The target was a YCII-related domain-containing protein from Raineyella, with the sequence: MPQYLLSVHHGDEDAMGQGAPAEQILADVAAFNNALLADDRMVFAGGLLPASEARVVDATGPKVEMRRGTFLPGALQLGGFWVVRAADATEALELAERASAACRLAVEVRPFQEES

The starting design was a 94-residue minibinder: DSIAKSFLDMLLDYLPDDKDKELKKIKSILRKLLAKKEVTREDMEQLKRLLQEKFYKYKREAKEKGDEESKEIYKKFMFLYASMSFFFMFYYNR

Predicted complex (target, then binder):
């Protein structure tokens, strides 16, 4: 079954949780996660530590270079994700709608390669 | 009644009987959250670490054994880990 990355991006504390209690968001995300598991659709999921803990490592030159921060600059940075099984892109978008409603964040949907 | 309280109650019921110290610690921290007691940053970091360790342990066991019991334990810890990971995302970004 094809797999899709459903990812959420957020900024600093003011970009998330505005207008909704965090406890309600957590309950809705847990209900969504349980539904994915019940249908055997969750491959993996997780939340990341703050973007300020990111490092970029580049070994493409004669020396390995490392810097603090995320690869792309911007106010919104990857904060969490699901890897889900879905029959096709239409179903993946339906799952993403439910994920977005649960977490109150826009969800980016990207298909994985090498579906067999 | 708080939806978060229902969520925490569900997580506690979802956990298997705690036969080891790590599961007891996980349940202890979750009970603090349910009772609305102050949970330290160290407690939250320990909860995340313990859940992650148990998740990968049971993922490996389900793959090795392949029986329905080991798969059900793995699904329980995938649910716990995934749900708590989003909680940690909100917690650390506040």
């Amino acid at each position: 079954m094809p797999q899709y990355l459903l990812s959420v991006h957020h900024g600093d504390e003011d970009a998330m949780g505005q207008g909704a209690p965090a406890e309600q968001i957590l309950a809705d995300v847990a209900a969504f996660n349980n539904a994915l598991l019940a249908d055997d659709r969750m491959v993996f999921a997780g939340g990341l530590l703050p973007a300020s803990e990111a490092r970029v490592v580049d070994a493409t030159g004669p020396k390995v270079e490392m810097r603090r921060g995320t690869f792309l600059p911007g106010a919104l940075q990857l904060g969490g994700f699901w890897v889900v099984r879905a029959a096709d892109a239409t179903e993946a978008l339906e799952l993403a709608e439910r994920a977005s409603a649960a977490c109150r964040l826009a969800v980016e949907v990207r298909p994985f390669q090498e579906e067999s | 009644d708080s939806i978060a309280k229902s969520f925490l109650d569900m997580l506690l019921d979802y956990l298997p009987d705690d036969k080891d110290k790590e599961l007891k610690k996980i349940k202890s921290i979750l009970r603090k959250l349910l009772a609305k007691k102050e949970v330290t940053r160290e407690d939250m970091e320990q909860l995340k670490r313990l859940l992650q360790e148990k998740f990968y342990k049971y993922k490996r066991e389900a793959k090795e054994k392949g029986d329905e019991e080991s798969k059900e334990i793995y699904k329980k810890f995938m649910f716990l880990y995934a749900s708590m990971s989003f909680f940690f995302m909100f917690y650390y970004n506040r």

The site combined a helical face of the target, running from A22 to L37, with strands bearing V8, H10, F44 to G47 and G79 to W82. The binder met it mainly through helix 4, supported by helices 1 and 3. All structures and binding effects described here were computed, not measured.

The first trial combined M10→F, F55→L and F90→K in the binder. M10 had grazed target A30, F55 had rested on target F44, and F90 on target M16 and I25. The variant was predicted to bind worse and was dropped. It could not be placed reliably on the target. A charged lysine among nonpolar residues was a plausible cost, though not an isolated one.

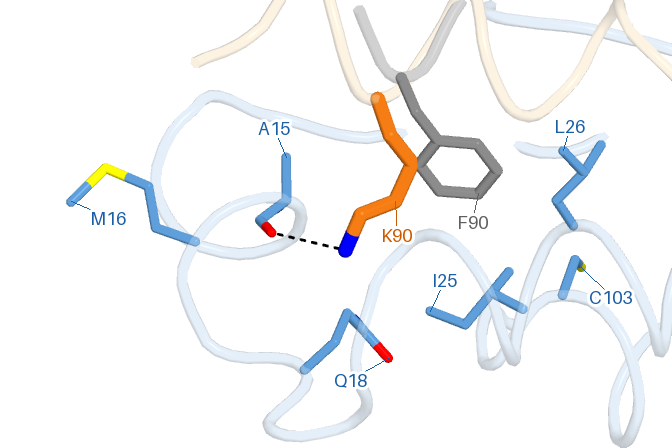
F90→K near target A15, M16, Q18, I25, L26 and C103, with the old side chain gray, the new one orange and target residues blue. The close-ups each come from a single predicted structure, whose polar contacts are dashed; the text follows the consensus of the predictions, so the two can differ.

The second trial made F7→Y, Y74→R and K75→H. F7 had lain against target A27 and A30, Y74 had no steady partner, and K75 had brushed target L37. The prediction read as a probable loss in affinity. Without a dependable pose, the contacts offered no explanation.

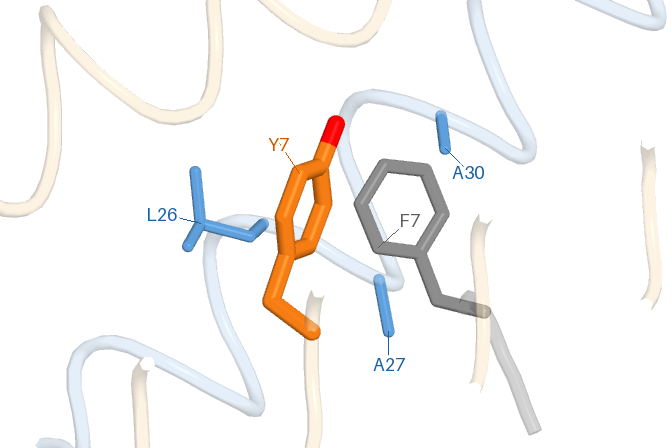
F7→Y, overlaid on the earlier pose, near target L26, A27 and A30.

Next came A82→M, S83→V and F90→Y. A82 had skimmed target N33, M42 and A45, S83 had touched target A30 and hydrogen-bonded to N33, and F90 had met target M16 and I25. The set was classed as affinity-reducing in the model. Its pose was uncertain, but valine could not have kept the serine's side-chain hydrogen bond.

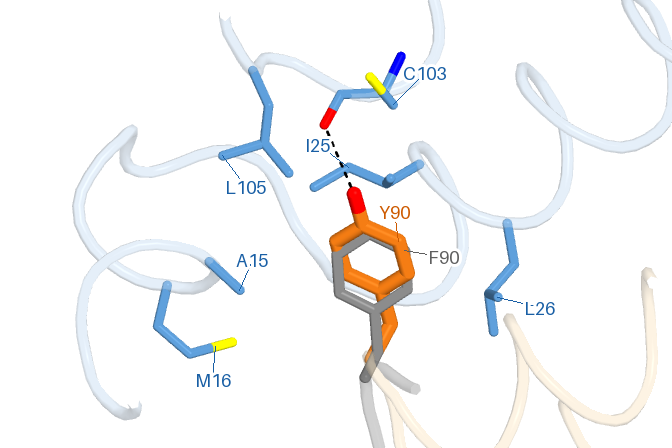
F90→Y near target M16, I25, L26, C103 and L105.

The fourth trial joined A4→S, F55→W and S83→I, at positions that had contacted target E23, F44, and A30 with N33, respectively. These changes compromised predicted affinity. No reliable pose emerged. Loss of the hydroxyl at binder position 83 was again a possible cause, as was the bulk of tryptophan.

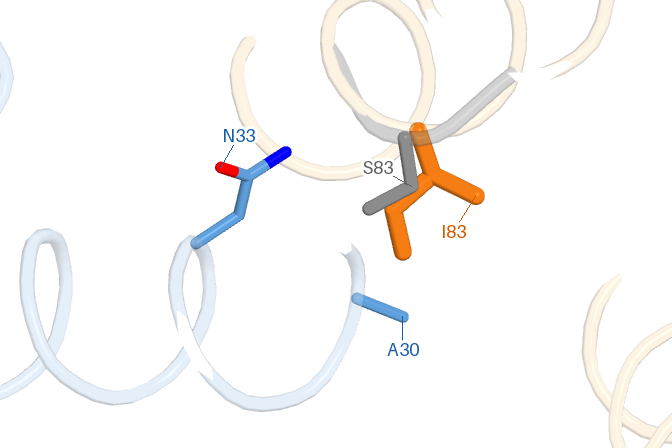
S83→I beside target A30 and N33.

Y92→M replaced a ring that had leaned on target L49 and P50. When it was introduced, predicted binding held about steady, and the starting design remained the current lead. The new contacts were unresolved, though the ring seemed dispensable in this background.

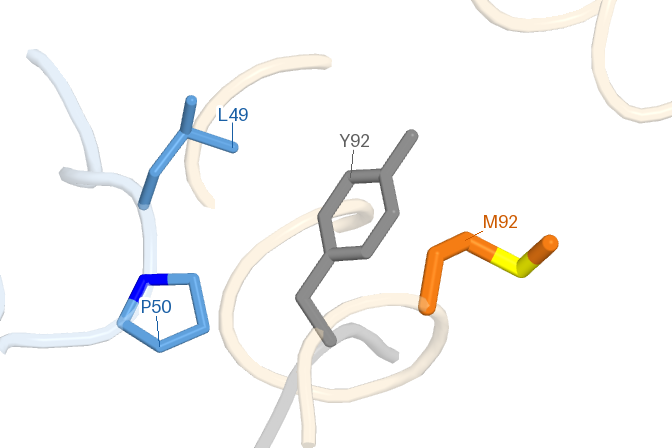
Y92→M beside target L49 and P50.

S85→Q lengthened a helix 4 residue that had sat against target G46. The variant was predicted to bind far better and became the current lead. Glutamine kept that contact and hydrogen-bonded to the backbone of target A45 and G47. Small residues leave a strand's backbone accessible, and the longer amide probably reached polar groups that serine could not. Elsewhere, binder I3 gained target A22 and binder M10 gained target A27 and A30, while binder F7 lost both of the latter and binder S83 lost A30.

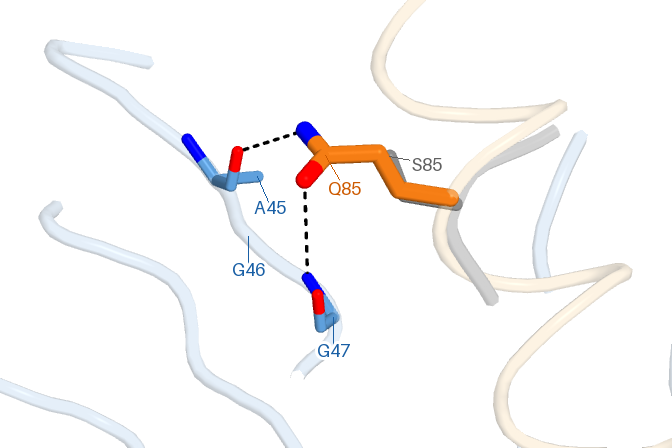
S85→Q beside target A45, G46 and G47.

The seventh trial added F7→V, M89→F and F90→L. In the current lead, F7 touched target L26, M89 met target V8, G79 and G80, and F90 lay among target M16, I25, L26, V29, C103 and L105. The calculation pointed to a large loss in affinity. No trustworthy pose was found. Shrinking two aromatic residues may have removed too much nonpolar packing.

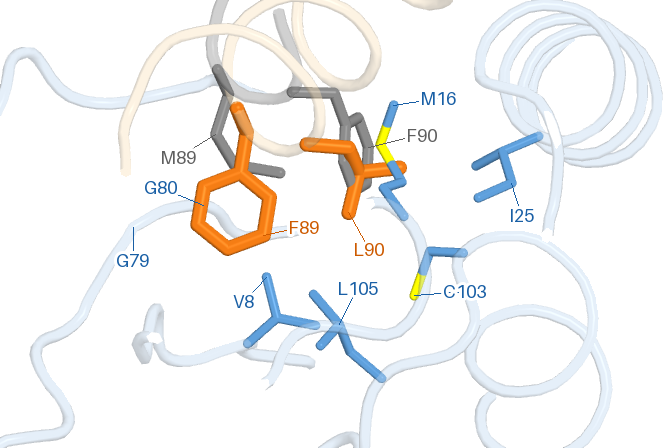
F90→L and M89→F near target V8, M16, I25, G79, G80, C103 and L105.

M89→F was then combined with F55→Y and M78→Q. M89 had met target V8, G79 and G80, F55 target F44, and M78 target L37 and M42. The set was classed as affinity-enhancing in the model, and all three changes were carried forward. Y55 stayed on target F44, Q78 kept target L37 and hydrogen-bonded to the M42 backbone, and F89 added target H10 and L105. Binder A82 also gained target M42, while binder F86 lost target A45. The broad ring of F89 may have covered the strands more fully, but no change could be credited alone.

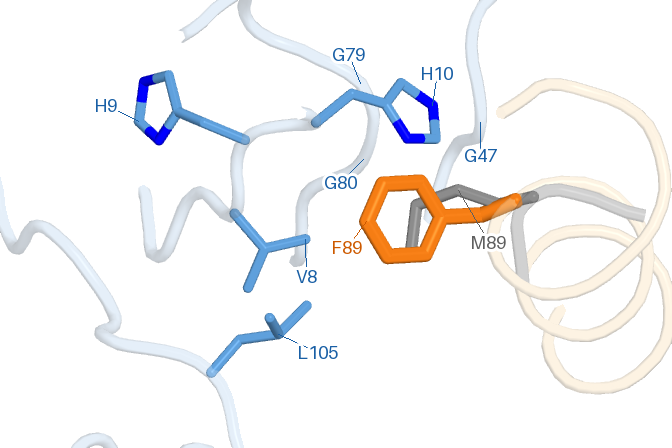
M89→F among target V8, H9, H10, G47, G79, G80 and L105.

Y91→F removed the hydroxyl from a binder residue with no steady target contact. The change severely compromised predicted affinity. The complex could not be modelled with confidence, and the contacts did not explain why; the hydroxyl may have supported the binder's own structure.

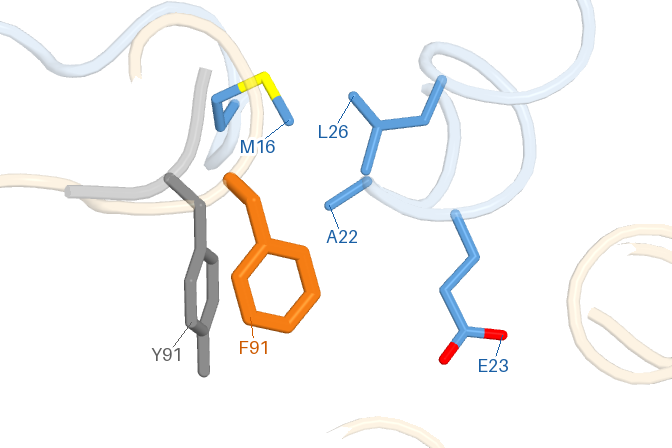
Y91→F near target M16, A22, E23 and L26.

F7→L altered the helix 1 residue resting on target L26. Its introduction gave much looser predicted binding. No pose was dependable, but leucine may have lacked the reach or flat surface needed to seat helix 1 against the target helix.

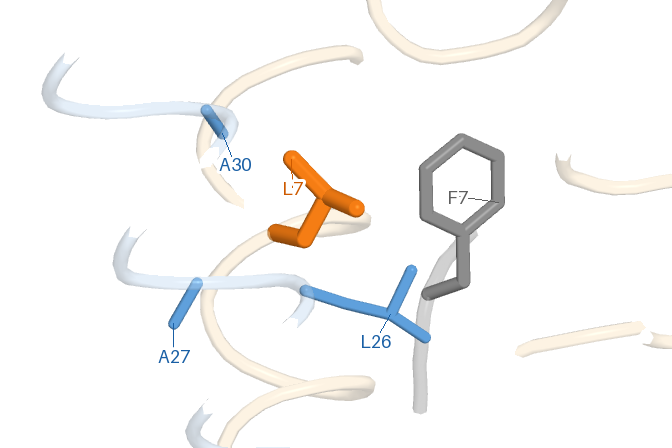
F7→L, overlaid on the earlier pose, near target L26, A27 and A30.

F90→L was next tried alone, replacing a ring that touched target I25, L26, V29, C103 and L105. The variant was predicted to bind far worse and was discarded. Its placement was uncertain; in this background, leucine possibly left the hydrophobic patch underfilled.

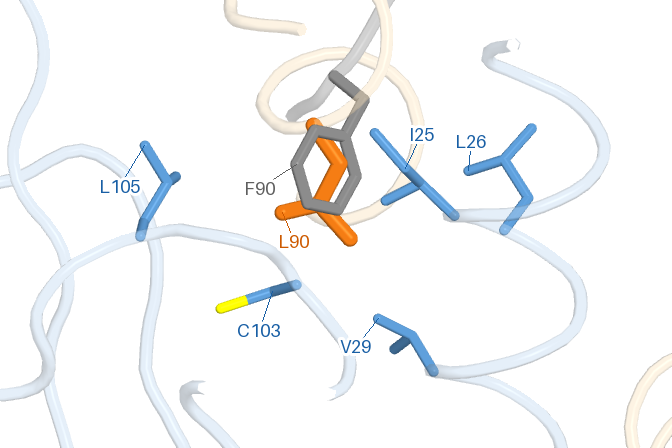
F90→L among target I25, L26, V29, C103 and L105.

The twelfth trial put F90→L, at that same patch, together with Y58→H and S83→T. Y58 had no steady target contact, and S83 by now only grazed target A30 and N33. The prediction read as a probable gain in affinity, and this variant became the current lead. T83 settled against target A30 and hydrogen-bonded to N33, H58 made no steady contact, and L90 kept only target L26. Binder F86 gained target F81, and binder F89 gained target H9, although the binder's tail lost contacts with target L49 and H10.

Because F90→L alone had been damaging, one or both companions evidently altered its effect. Threonine was the more visible candidate, since it offers a methyl group for packing while retaining the hydroxyl that valine and isoleucine lacked. An indirect role for H58 could not be excluded.

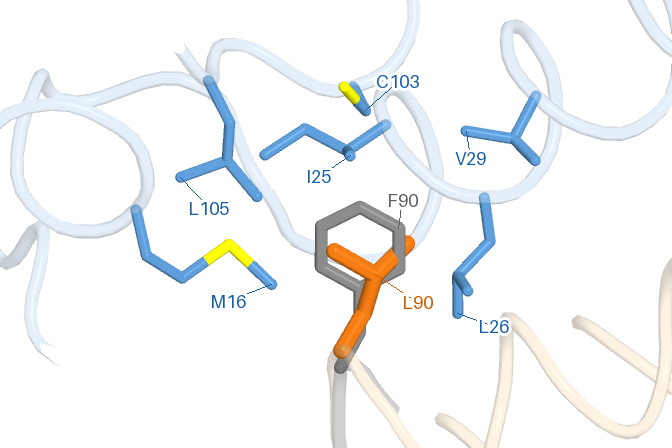
F90→L near target M16, I25, L26, V29, C103 and L105.

Y14→F, Q85→F and N93→W followed. Y14 had touched target A30 and N34 and hydrogen-bonded to the A31 backbone, Q85 had bonded to target A45 and G47, and N93 had met target P50 and H10. The set was classed as strongly affinity-reducing in the model. Both phenylalanines stayed in contact but lost the hydrogen bonds, while W93 spread across target G47 to P50. Extra packing apparently did not repay the loss of polar partners for the target backbone.

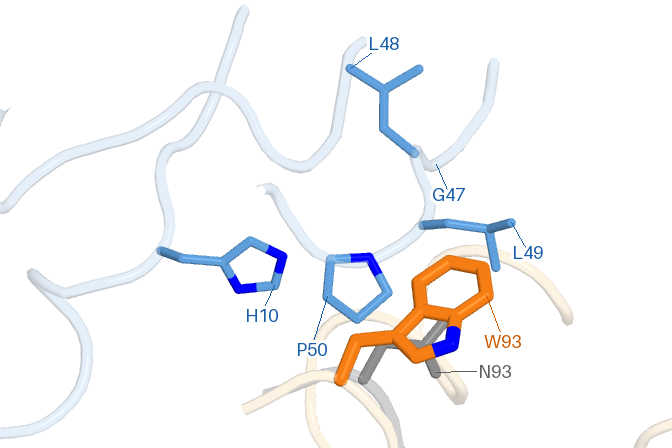
N93→W near target H10, G47, L48, L49 and P50.

The fourteenth trial made F7→Y, M10→I and Y55→M. F7 had touched target L26, M10 target L26, A27 and A30, and Y55 target F44. These changes sharply reduced predicted affinity. Y7 and I10 made only glancing contact, M55 had no steady partner, and binder Q85 lost its bond to target G47. Weaker support from the flanking helices may thus have unsettled helix 4.

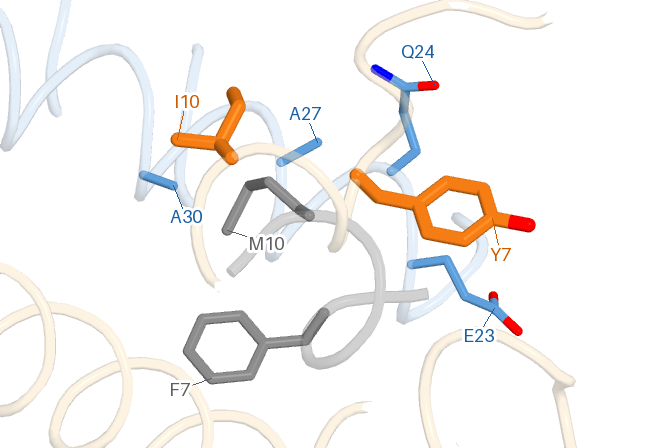
M10→I and F7→Y, with the old binder overlaid on the new pose, near target E23, Q24, A27 and A30.

Y14→F was also tested with F79→Y and Q85→S. F79 had lain on target A30, N33 and N34, while Y14 and Q85 had bonded to the target backbone. With these introduced, modelled binding was looser. Y79 added target L37, but F14 kept only target N34 and S85 only target G46. New bonds from binder Q78 to the backbone of target M42 and V43 seemingly failed to compensate for those lost.

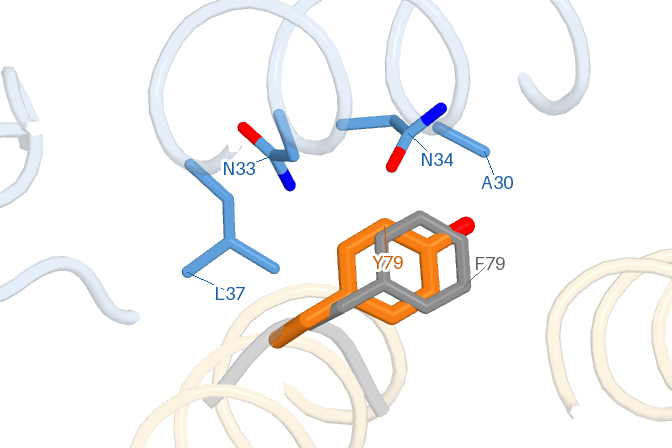
F79→Y beside target A30, N33, N34 and L37.

The sixteenth trial combined T83→N, N93→I and R94→V. T83 had engaged target A30 and N33, N93 had touched target P50 and bonded through its own backbone to target H10, and R94 had rested on target M16. The variant was predicted to bind far worse and was dropped. N83 preserved the threonine's contacts, whereas I93 merely touched target H10 and V94 had no steady partner. This suggested a cost in the tail, although binder F79, F86 and F89 also lost contacts.

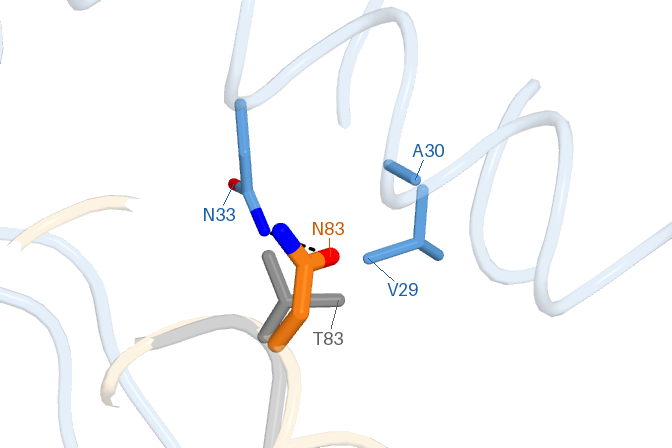
T83→N beside target V29, A30 and N33.

Q78→A shortened a residue lying against target L37. The calculation indicated probably no real difference in affinity, and the current lead was retained. Alanine still touched L37, suggesting that the glutamine's amide contributed little at this stage.

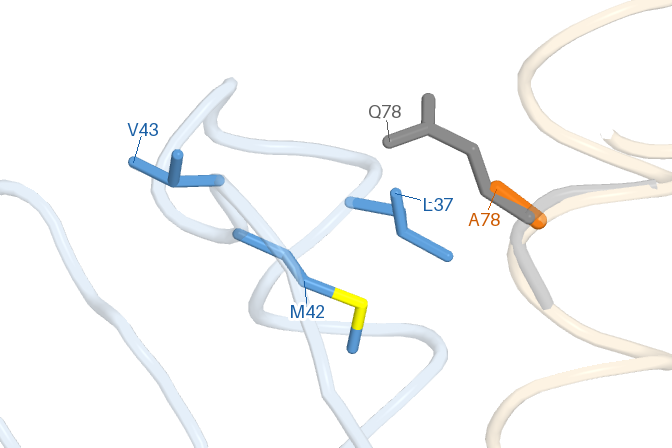
Q78→A near target L37, M42 and V43.

F87→I replaced another ring resting on target L26. It was classed as roughly affinity-neutral in the model and was not carried forward. Isoleucine kept the contact, with some rearrangement elsewhere, so a branched nonpolar side chain appeared sufficient here.

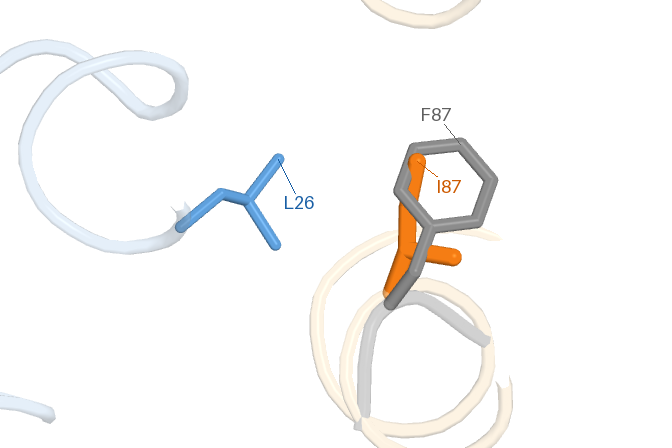
F87→I beside target L26.

F79→K altered the binder residue covering target A30, N33 and N34. The change greatly compromised predicted affinity. No reliable pose remained, and a flexible, charged chain was probably a poor substitute for a ring on this uncharged patch.

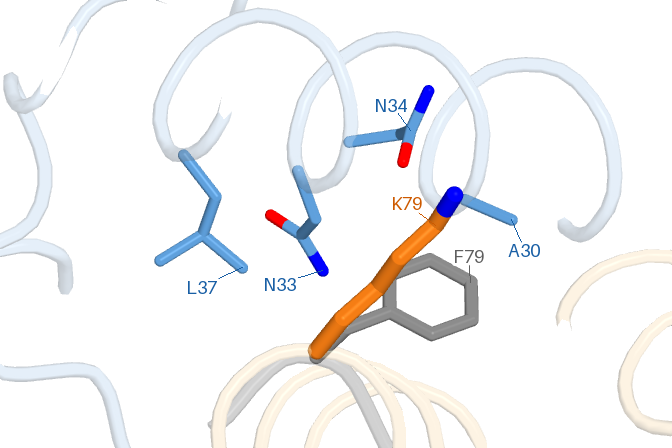
F79→K, overlaid on the earlier pose, near target A30, N33, N34 and L37.

The best design overall came from the twelfth trial and carried F55→Y, Y58→H, M78→Q, S83→T, S85→Q, M89→F and F90→L. It had a confidently modelled interface and was predicted to bind far better than the start.

Its sequence was: DSIAKSFLDMLLDYLPDDKDKELKKIKSILRKLLAKKEVTREDMEQLKRLLQEKYYKHKREAKEKGDEESKEIYKKFQFLYATMQFFFFLYYNR

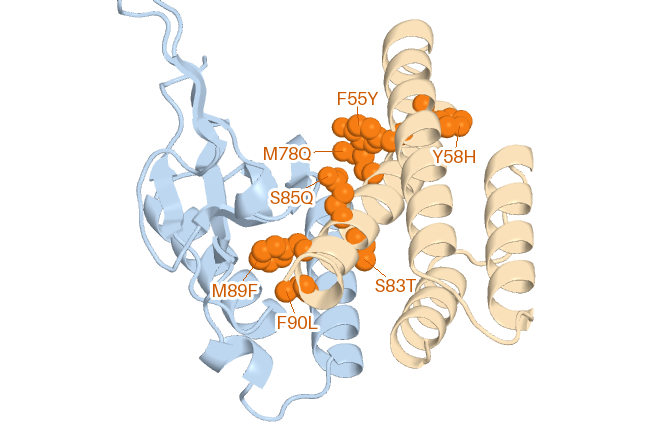
The final complex, with the target pale blue, the binder pale orange and side chains that differ from the start as orange spheres.

Taken together, the predictions favored a binder that set hydrogen bonds within a largely nonpolar interface. The clearest preference was glutamine at binder position 85, reaching the backbone of target A45 and G47. T83 against target A30 and N33, Y14 at the target A31 backbone, and F89 over the strands were also favored, though only in combined changes. Phenylalanines at binder positions 7 and 79 covered the target helix, supported by binder M10, an aromatic residue at 55 on target F44, and the N93 and R94 tail. Binder F86 lay against target V29, F81 and W82 but was never varied.

Binder position 78 tolerated alanine and position 87 isoleucine, whereas leucine at 90 was favored only alongside H58 and T83. The predictions argued against placing lysine on the uncharged patches, shrinking F7, trading bonds to the target backbone for hydrophobic bulk, and removing the hydroxyl of binder Y91, even though that residue made no steady contact with the target.